The starting design is a nanobody that lies against a helix and the following loop of its target, the cation tolerance protein CutA from Betaproteobacteria.

Target: MLFNRPKLIITTLPKNKCKLFIGELLNQRLIACANIIDNVQSMYWWKNKITTDSETIVMMKTTKKKIKGIKNFFLLNHPYETPELIVLNVHAEQKYLEWMIKETDNNG

Starting nanobody: QVQLQESGGGLVQAGGSLRLSCAASGRTFLIVAMGWFRQAPGTEREFVAAIRWSNGKTYYADSVKGRFTISIDKAKNTVYLQMNSLKPEDTAVYYCAAKVPSDSREAKTYWGQGTQVTVSS

Predicted starting complex, target first:
Amino acid sequence: MLFNRPKLIITTLPKNKCKLFIGELLNQRLIACANIIDNVQSMYWWKNKITTDSETIVMMKTTKKKIKGIKNFFLLNHPYETPELIVLNVHAEQKYLEWMIKETDNNG
Amino acid sequence: QVQLQESGGGLVQAGGSLRLSCAASGRTFLIVAMGWFRQAPGTEREFVAAIRWSNGKTYYADSVKGRFTISIDKAKNTVYLQMNSLKPEDTAVYYCAAKVPSDSREAKTYWGQGTQVTVSS
């Protein structure tokens, strides 16, 4: 039960990197699904200047037991040097939670 | 620029061991992380293991944890993958990767040409 708690992960990355990034996470059963929100304007400090660019928000549904694996995946697979990895505790309707657990089960 | 050269692949029976090496050359002082990916025919390239250059922290895919060990020799700019208790499912081309900062938030990833590992049953 505690290992199957639903989690929502938010990250950002360049649009042209999303398909491969998400595909690898799905293939390794680290996430159940991802939603892609494109054409996001981002503002942040970079090398002492306020920088504006366009990027993509990716929202990923997973379970608590996969969080360490996702952190491991990000080190070399995420295109940013310091990637956004925000983890939210969420409630999921029981049938949806069961689906998330099934899709993140490596034992198939 | 960074160049990567893998070595140590080969044919081994299930239960056996292999040690992969990846030597980095060029502007190696820029490397922040190195690691290994693998790709079997008909599949996407899959993360295996990584190590952070500055502090040696290691990261493993669930499928290899406890069987594979990643390590570095900073003096030789070389990363190693010790693969024990090999299974036929570990059969793949193994690629070395290095993550390097760039002028933007995007890091650059450099790849080796790959080394074949074949595990017979």

All structures and outcomes here are computed predictions, not laboratory measurements. Residues are numbered sequentially along each chain, not by an antibody scheme.

The binder's Ala33, Phe37, Ala50 and Tyr59 gather around the target's helical Leu75 and Leu76. From CDR3, the third binding loop, Lys99 hydrogen-bonds to the backbone of target Leu75, His78 and Tyr80. Binder Arg105 reaches the target's strands, forming salt bridges with Asp53 and Glu55, while binder Ala107 makes a backbone hydrogen bond with target Pro79.

## Trial 1: G35L and K99Y

Would G35L with K99Y compromise the binder's hold on the target?

Result: Yes, the predicted hold is weaker, and the starting design remains the running best.

The variant has no reliable placement. Leucine adds bulk where Gly35 grazed target Leu76, and tyrosine removes the charged amine that bonded to the target backbone. Either could be responsible.

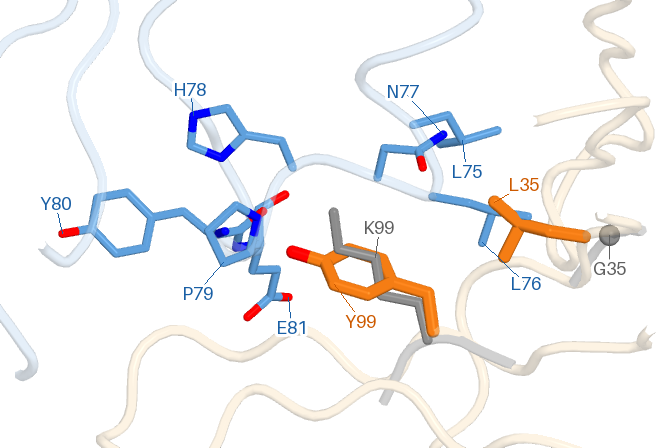
K99Y and G35L laid onto the earlier pose near target Leu75, Leu76 and Tyr80, with old side chains gray, new ones orange and target residues blue. Each close-up shows one of several predicted models, with close polar atoms joined by dashes; the text goes by what most predictions agree on, which may be fewer bonds.

## Trial 2: E106W

Does the E106W variant outperform the running best?

Result: Yes, it is predicted to bind better and becomes the running best.

Tryptophan gives up glutamate's salt bridge to target Lys17 but still rests against target Pro14 and Tyr80, whose rings may suit a less polar neighbor. Elsewhere, binder Val32 and Thr109 gain contacts while Ala50 loses some, so the benefit may not be purely local.

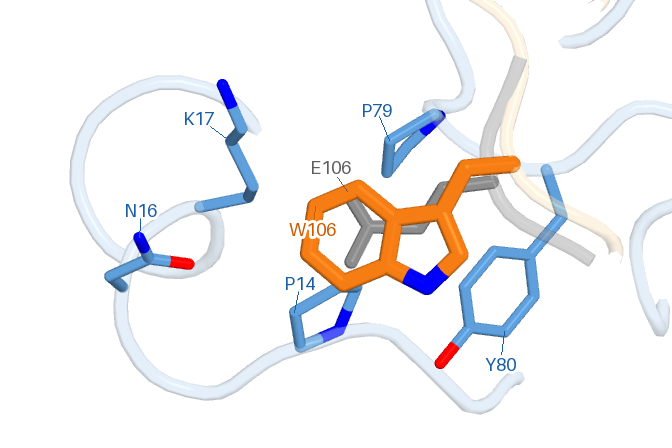
E106W beside target Pro14, Lys17 and Tyr80.

## Trial 3: A33I and S104G

Does the variant with A33I and S104G hold on more tightly?

Result: Yes, its modelled grip is tighter, and both edits carry forward.

In CDR1, Ala33 met only target Leu75, whereas isoleucine also reaches Leu76, a natural hydrophobic match. Gly104 merely brushes target Trp46, as serine did. The added packing is a plausible explanation, though the edits were not separated.

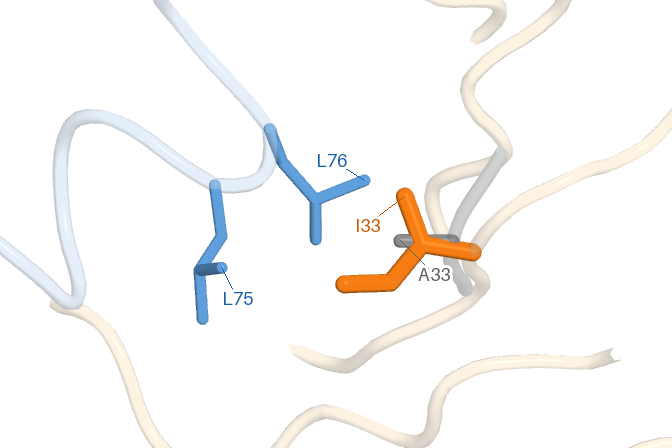
A33I next to target Leu75 and Leu76.

## Trial 4: G35Y

What happens to binding in the G35Y variant?

Result: Predicted binding falls sharply, and the edit is dropped.

Gly35 sits close to target Leu76, and with tyrosine there the binder finds no dependable position. There is probably no room for a large side chain, which would also fit the earlier G35L variant.

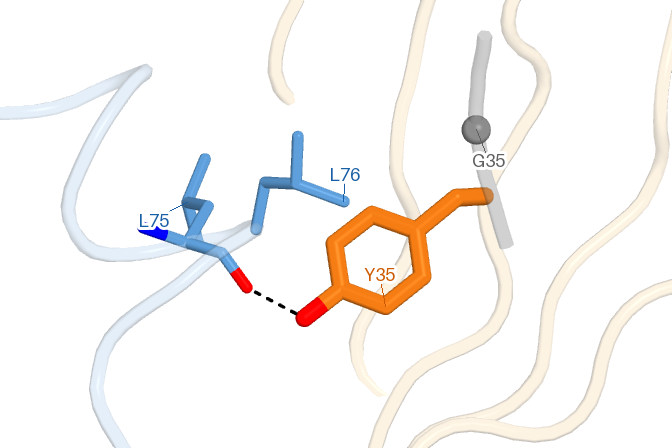
G35Y near target Leu75 and Leu76.

## Trial 5: K99L and W106A

Suppose K99L and W106A were introduced. What would happen to binding?

Result: It is predicted to weaken, so neither edit is kept.

Leucine's side chain cannot donate Lys99's hydrogen bonds and only skims target Leu75 and Leu76. Alanine also gives up Trp106's packing against target Pro14 and Lys17. Both losses could contribute.

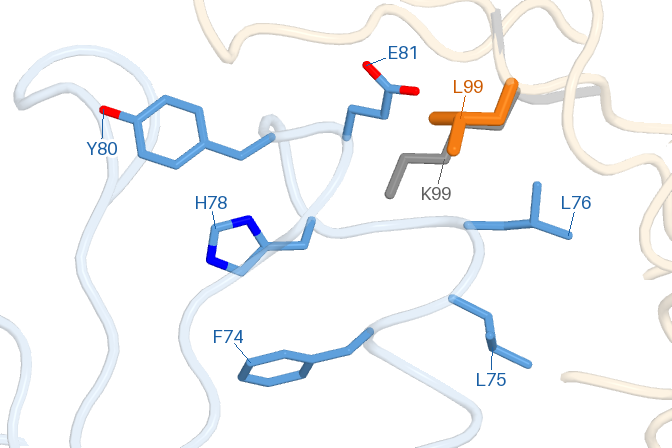
K99L among target Leu75, Leu76, His78 and Tyr80.

## Trial 6: R52K and A107S

Are R52K and A107S likely to make the binder stickier?

Result: No, it is computed to be less sticky, and the running best stands.

Lys52 loses arginine's faint contact with target Leu75. Ser107 keeps the backbone bond to target Pro79 and adds hydrogen bonds to the backbone of Pro79 and Tyr80, while binder Trp106 leaves target Lys17. These contacts do not clearly explain the decline.

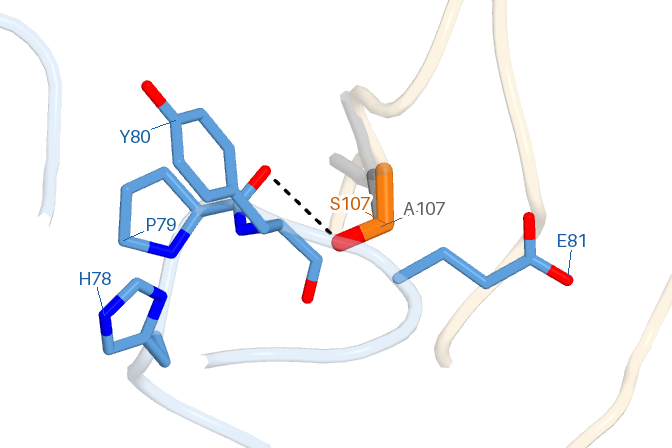
A107S beside target Pro79, Tyr80 and Glu81.

## Trial 7: P101R and W106N

Would P101R with W106N compromise the binder's hold?

Result: No, the predicted hold tightens, making this the running best.

Arg101 lies against target Glu81 as proline did, and adds a salt bridge to it. Binder Lys99 also gains a hydrogen bond to the backbone of target Phe74. Asn106 makes only glancing contacts, so the new charge pairing is the likelier benefit, though it is not isolated here.

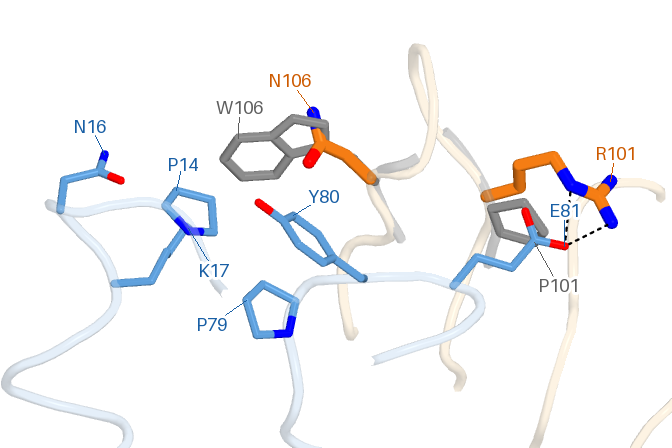
W106N and P101R near target Pro14, Tyr80 and Glu81.

## Trial 8: I33M

Does the I33M variant outperform the running best?

Result: No, predicted binding is about on par, and Ile33 stays.

Methionine covers target Leu75 and Leu76 just as isoleucine does. This spot seems to accept either a branched or a flexible hydrophobic side chain.

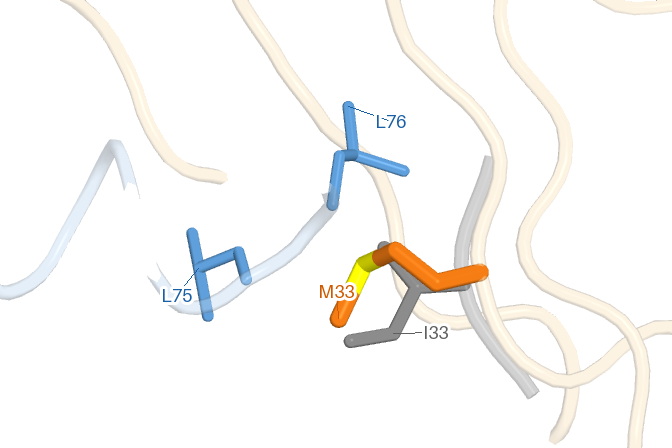
I33M against target Leu75 and Leu76.

## Trial 9: A50Q and K99Q

Does the variant with A50Q and K99Q hold on more tightly?

Result: No, its predicted grip is far looser, and both edits are discarded.

No convincing arrangement emerges. Glutamine can donate hydrogen bonds, but it lacks Lys99's charge and reach. In CDR2, Gln50 also puts a larger, polar group where alanine lightly met the target's leucines.

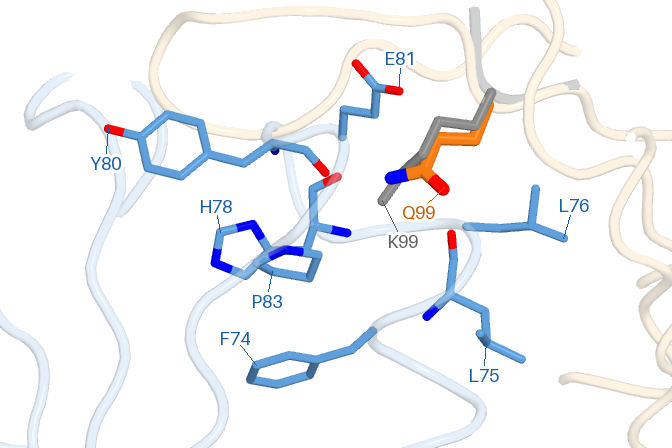
K99Q laid onto the earlier pose near target Phe74, Leu75, His78 and Tyr80.

## Trial 10: R101I

What happens to binding in the R101I variant?

Result: It is predicted to go down, so Arg101 remains.

Isoleucine still lies against target Glu81 but cannot form the salt bridge, and binder Lys99 loses its bond to target Phe74. This single edit suggests that arginine offers more than packing, most likely through its charge.

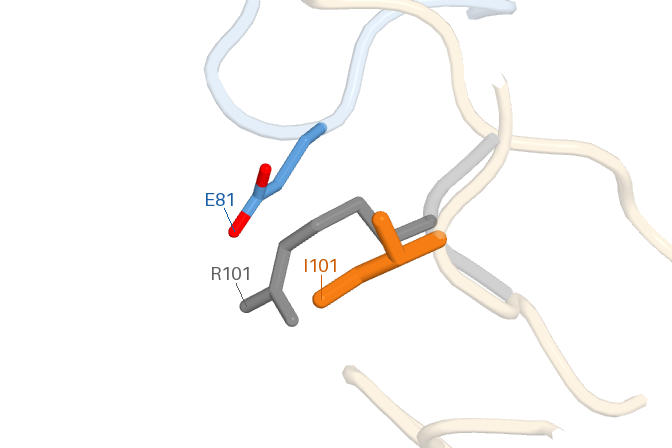
R101I beside target Glu81.

## Trial 11: A97M and K99V

Suppose A97M and K99V were introduced. What would happen to binding?

Result: It is expected to weaken greatly, and the running best is unchanged.

The variant cannot be placed with confidence. Ala97 already touched target Leu76, so methionine may crowd it, while short, nonpolar valine cannot replace Lys99's bonds to the target backbone.

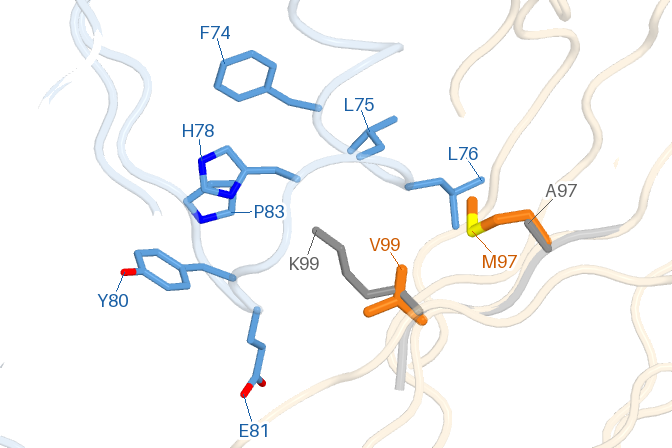
K99V and A97M laid onto the earlier pose near target Leu75, Leu76 and His78.

## Trial 12: Y59L and K99N

Are Y59L and K99N likely to make the binder stickier?

Result: No, it is predicted to be much less sticky, and neither edit survives.

How the variant would sit is unclear. Leucine removes the CDR2 ring that leaned on target Leu75. Asparagine is polar, but probably too short to stand in for Lys99.

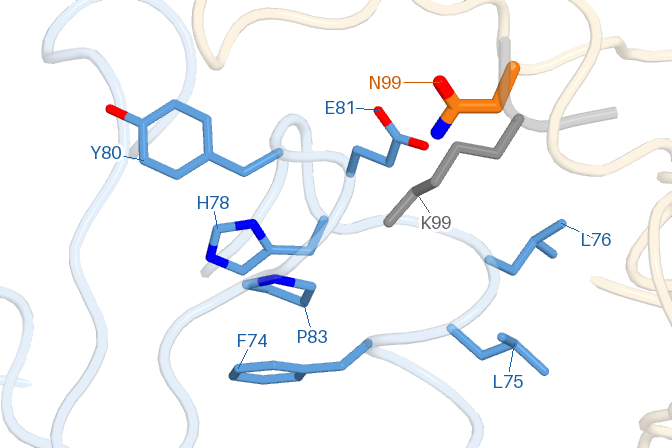
K99N near target Phe74, Leu75, His78 and Tyr80.

## Trial 13: A107F

Would A107F compromise the binder's hold?

Result: Yes, the modelled hold is far weaker, so Ala107 stays.

Phenylalanine keeps the backbone bond to target Pro79 and extends alanine's packing from Glu81 to Pro79 and Tyr80. However, binder Val32, Phe47 and Lys99 each lose contact with part of the target. The ring may push the rest of the interface out of position.

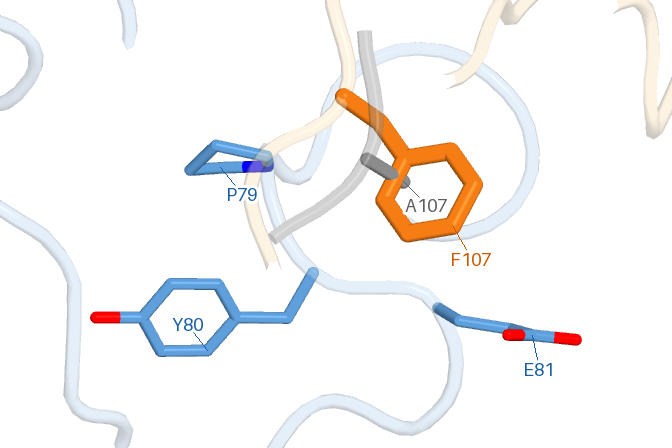
A107F against target Pro79, Tyr80 and Glu81.

## Trial 14: M34I and R105N

Does the variant with M34I and R105N outperform the running best?

Result: No, it is predicted to bind less well and is set aside.

Asn105 keeps the backbone bond with target Glu81 and picks up Thr82, but loses arginine's salt bridges to Asp53 and Glu55 and its hydrogen bond to Tyr44. Binder Ile34 only grazes target Leu76, so the lost charge pairing is the likelier cause.

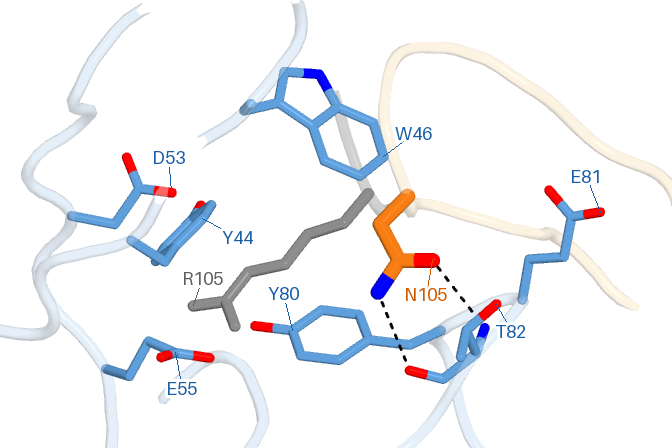
R105N with target Tyr44, Asp53, Glu55 and Thr82.

## Trial 15: I33M and K99D

Does the variant with I33M and K99D hold on more tightly?

Result: No, its computed grip loosens drastically, and the edits are dropped.

The binder has no settled position. Since I33M alone made little difference, the evidence points to K99D. Aspartate's negative charge would be expected to repel the target's backbone oxygens, which lysine attracted.

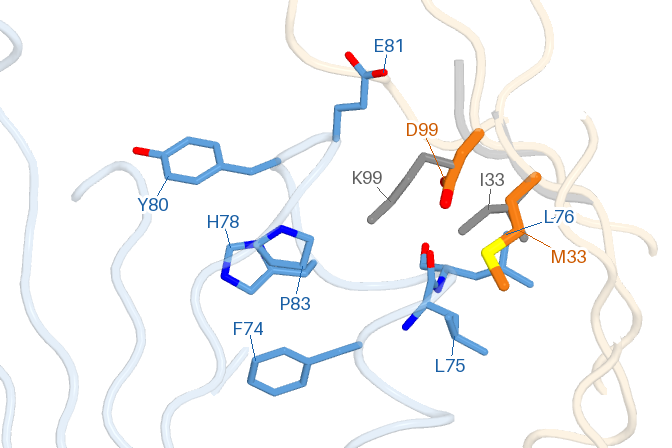
K99D and I33M laid onto the earlier pose near target Phe74, Leu75, Leu76 and His78.

## Trial 16: K99R and G104A

What happens to binding with K99R and G104A?

Result: Predicted binding drops steeply, so the running best holds.

No trustworthy placement appears, even though the positive charge is preserved. Arginine's broad, flat tip may not fit where lysine's compact amine did. Alanine could also restrict the loop where Gly104 passed target Trp46.

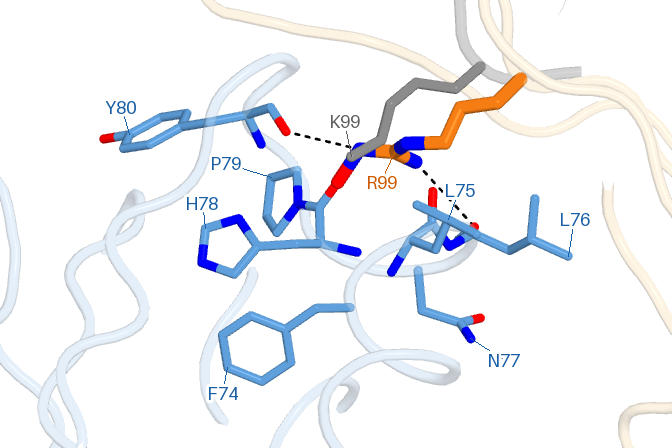
K99R near target Phe74, Leu75, His78 and Tyr80.

## Trial 17: S102Q and N106K

Suppose S102Q and N106K were introduced. What would happen to binding?

Result: It is predicted to improve, and this becomes the running best.

Lys106 settles against target Tyr80, which asparagine only brushed, perhaps because its long carbon chain can lie along the ring. Neither serine nor glutamine at binder position 102 makes lasting contact, though an effect on loop shape remains possible.

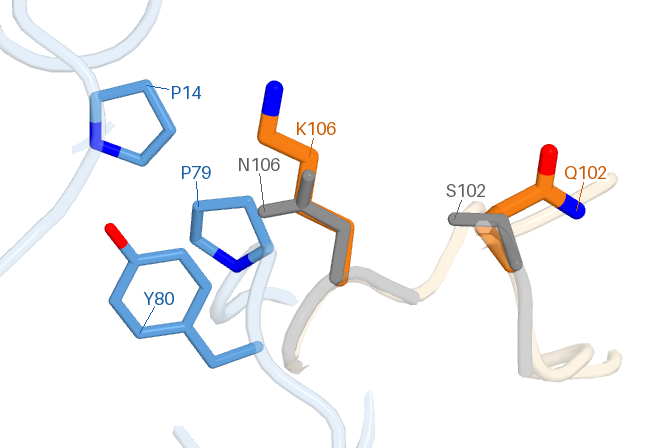
N106K and S102Q with target Pro14, Pro79 and Tyr80.

## Trial 18: M34L and A107L

Are M34L and A107L likely to make the binder stickier?

Result: No, it is predicted to be far less sticky, and neither edit is kept.

Leu107 spreads over target Pro79, Tyr80 and Glu81, while Leu34 loses methionine's slight contact with target Leu76. Binder Ile33, Glu44 and Arg45 lose contacts on the helical surface, although Phe47 and Lys99 gain some. The resemblance to A107F suggests that bulk at 107 shifts the binder.

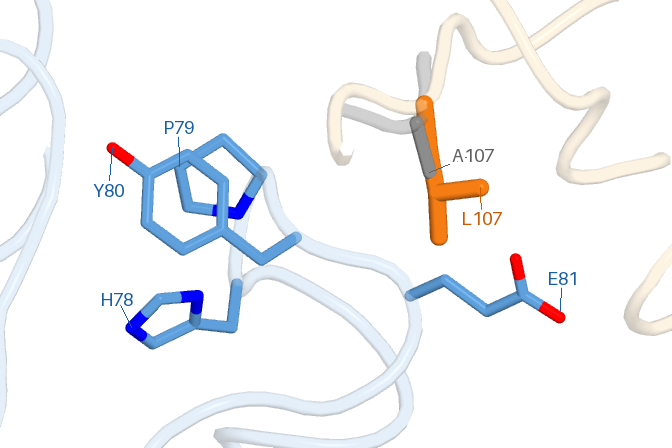
A107L against target Pro79, Tyr80 and Glu81.

## The overall best

The best design comes from trial 17 and carries A33I, P101R, S102Q, S104G and E106K. It is predicted to bind far better than the start, with a confidently modelled interface.

Final nanobody: QVQLQESGGGLVQAGGSLRLSCAASGRTFLIVIMGWFRQAPGTEREFVAAIRWSNGKTYYADSVKGRFTISIDKAKNTVYLQMNSLKPEDTAVYYCAAKVRQDGRKAKTYWGQGTQVTVSS

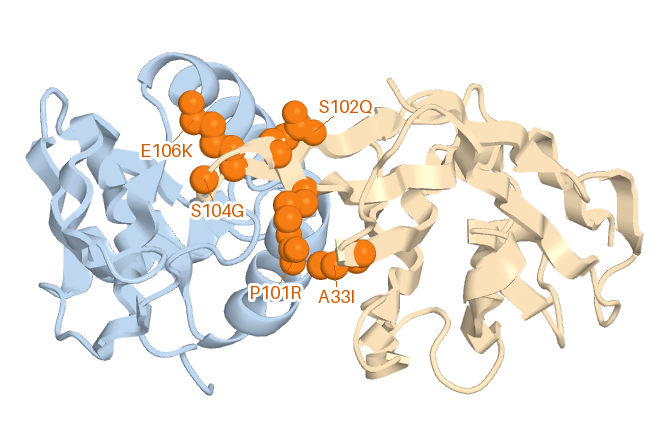
The final complex, with the target pale blue, the binder pale orange and side chains that differ from the start as orange spheres.

## What this target wants

The predictions favor hydrophobic cover for target Leu75 and Leu76, with isoleucine or methionine at binder position 33 and Phe37, Phe47 and Tyr59 around it.

They also favor positive side chains in CDR3. Lys99 bonds to the target backbone where the helix ends, and every variant replacing it fared worse, though each carried another edit. Arg101 pairs with target Glu81, and Arg105 with target Asp53 and Glu55. Binder position 106 is more permissive, with tryptophan, asparagine and lysine all appearing in improved designs.

Finally, the predictions favor glycine at binder position 35 and alanine at 107. Avoid bulky side chains at either, and avoid giving up the charges at 99, 101 and 105.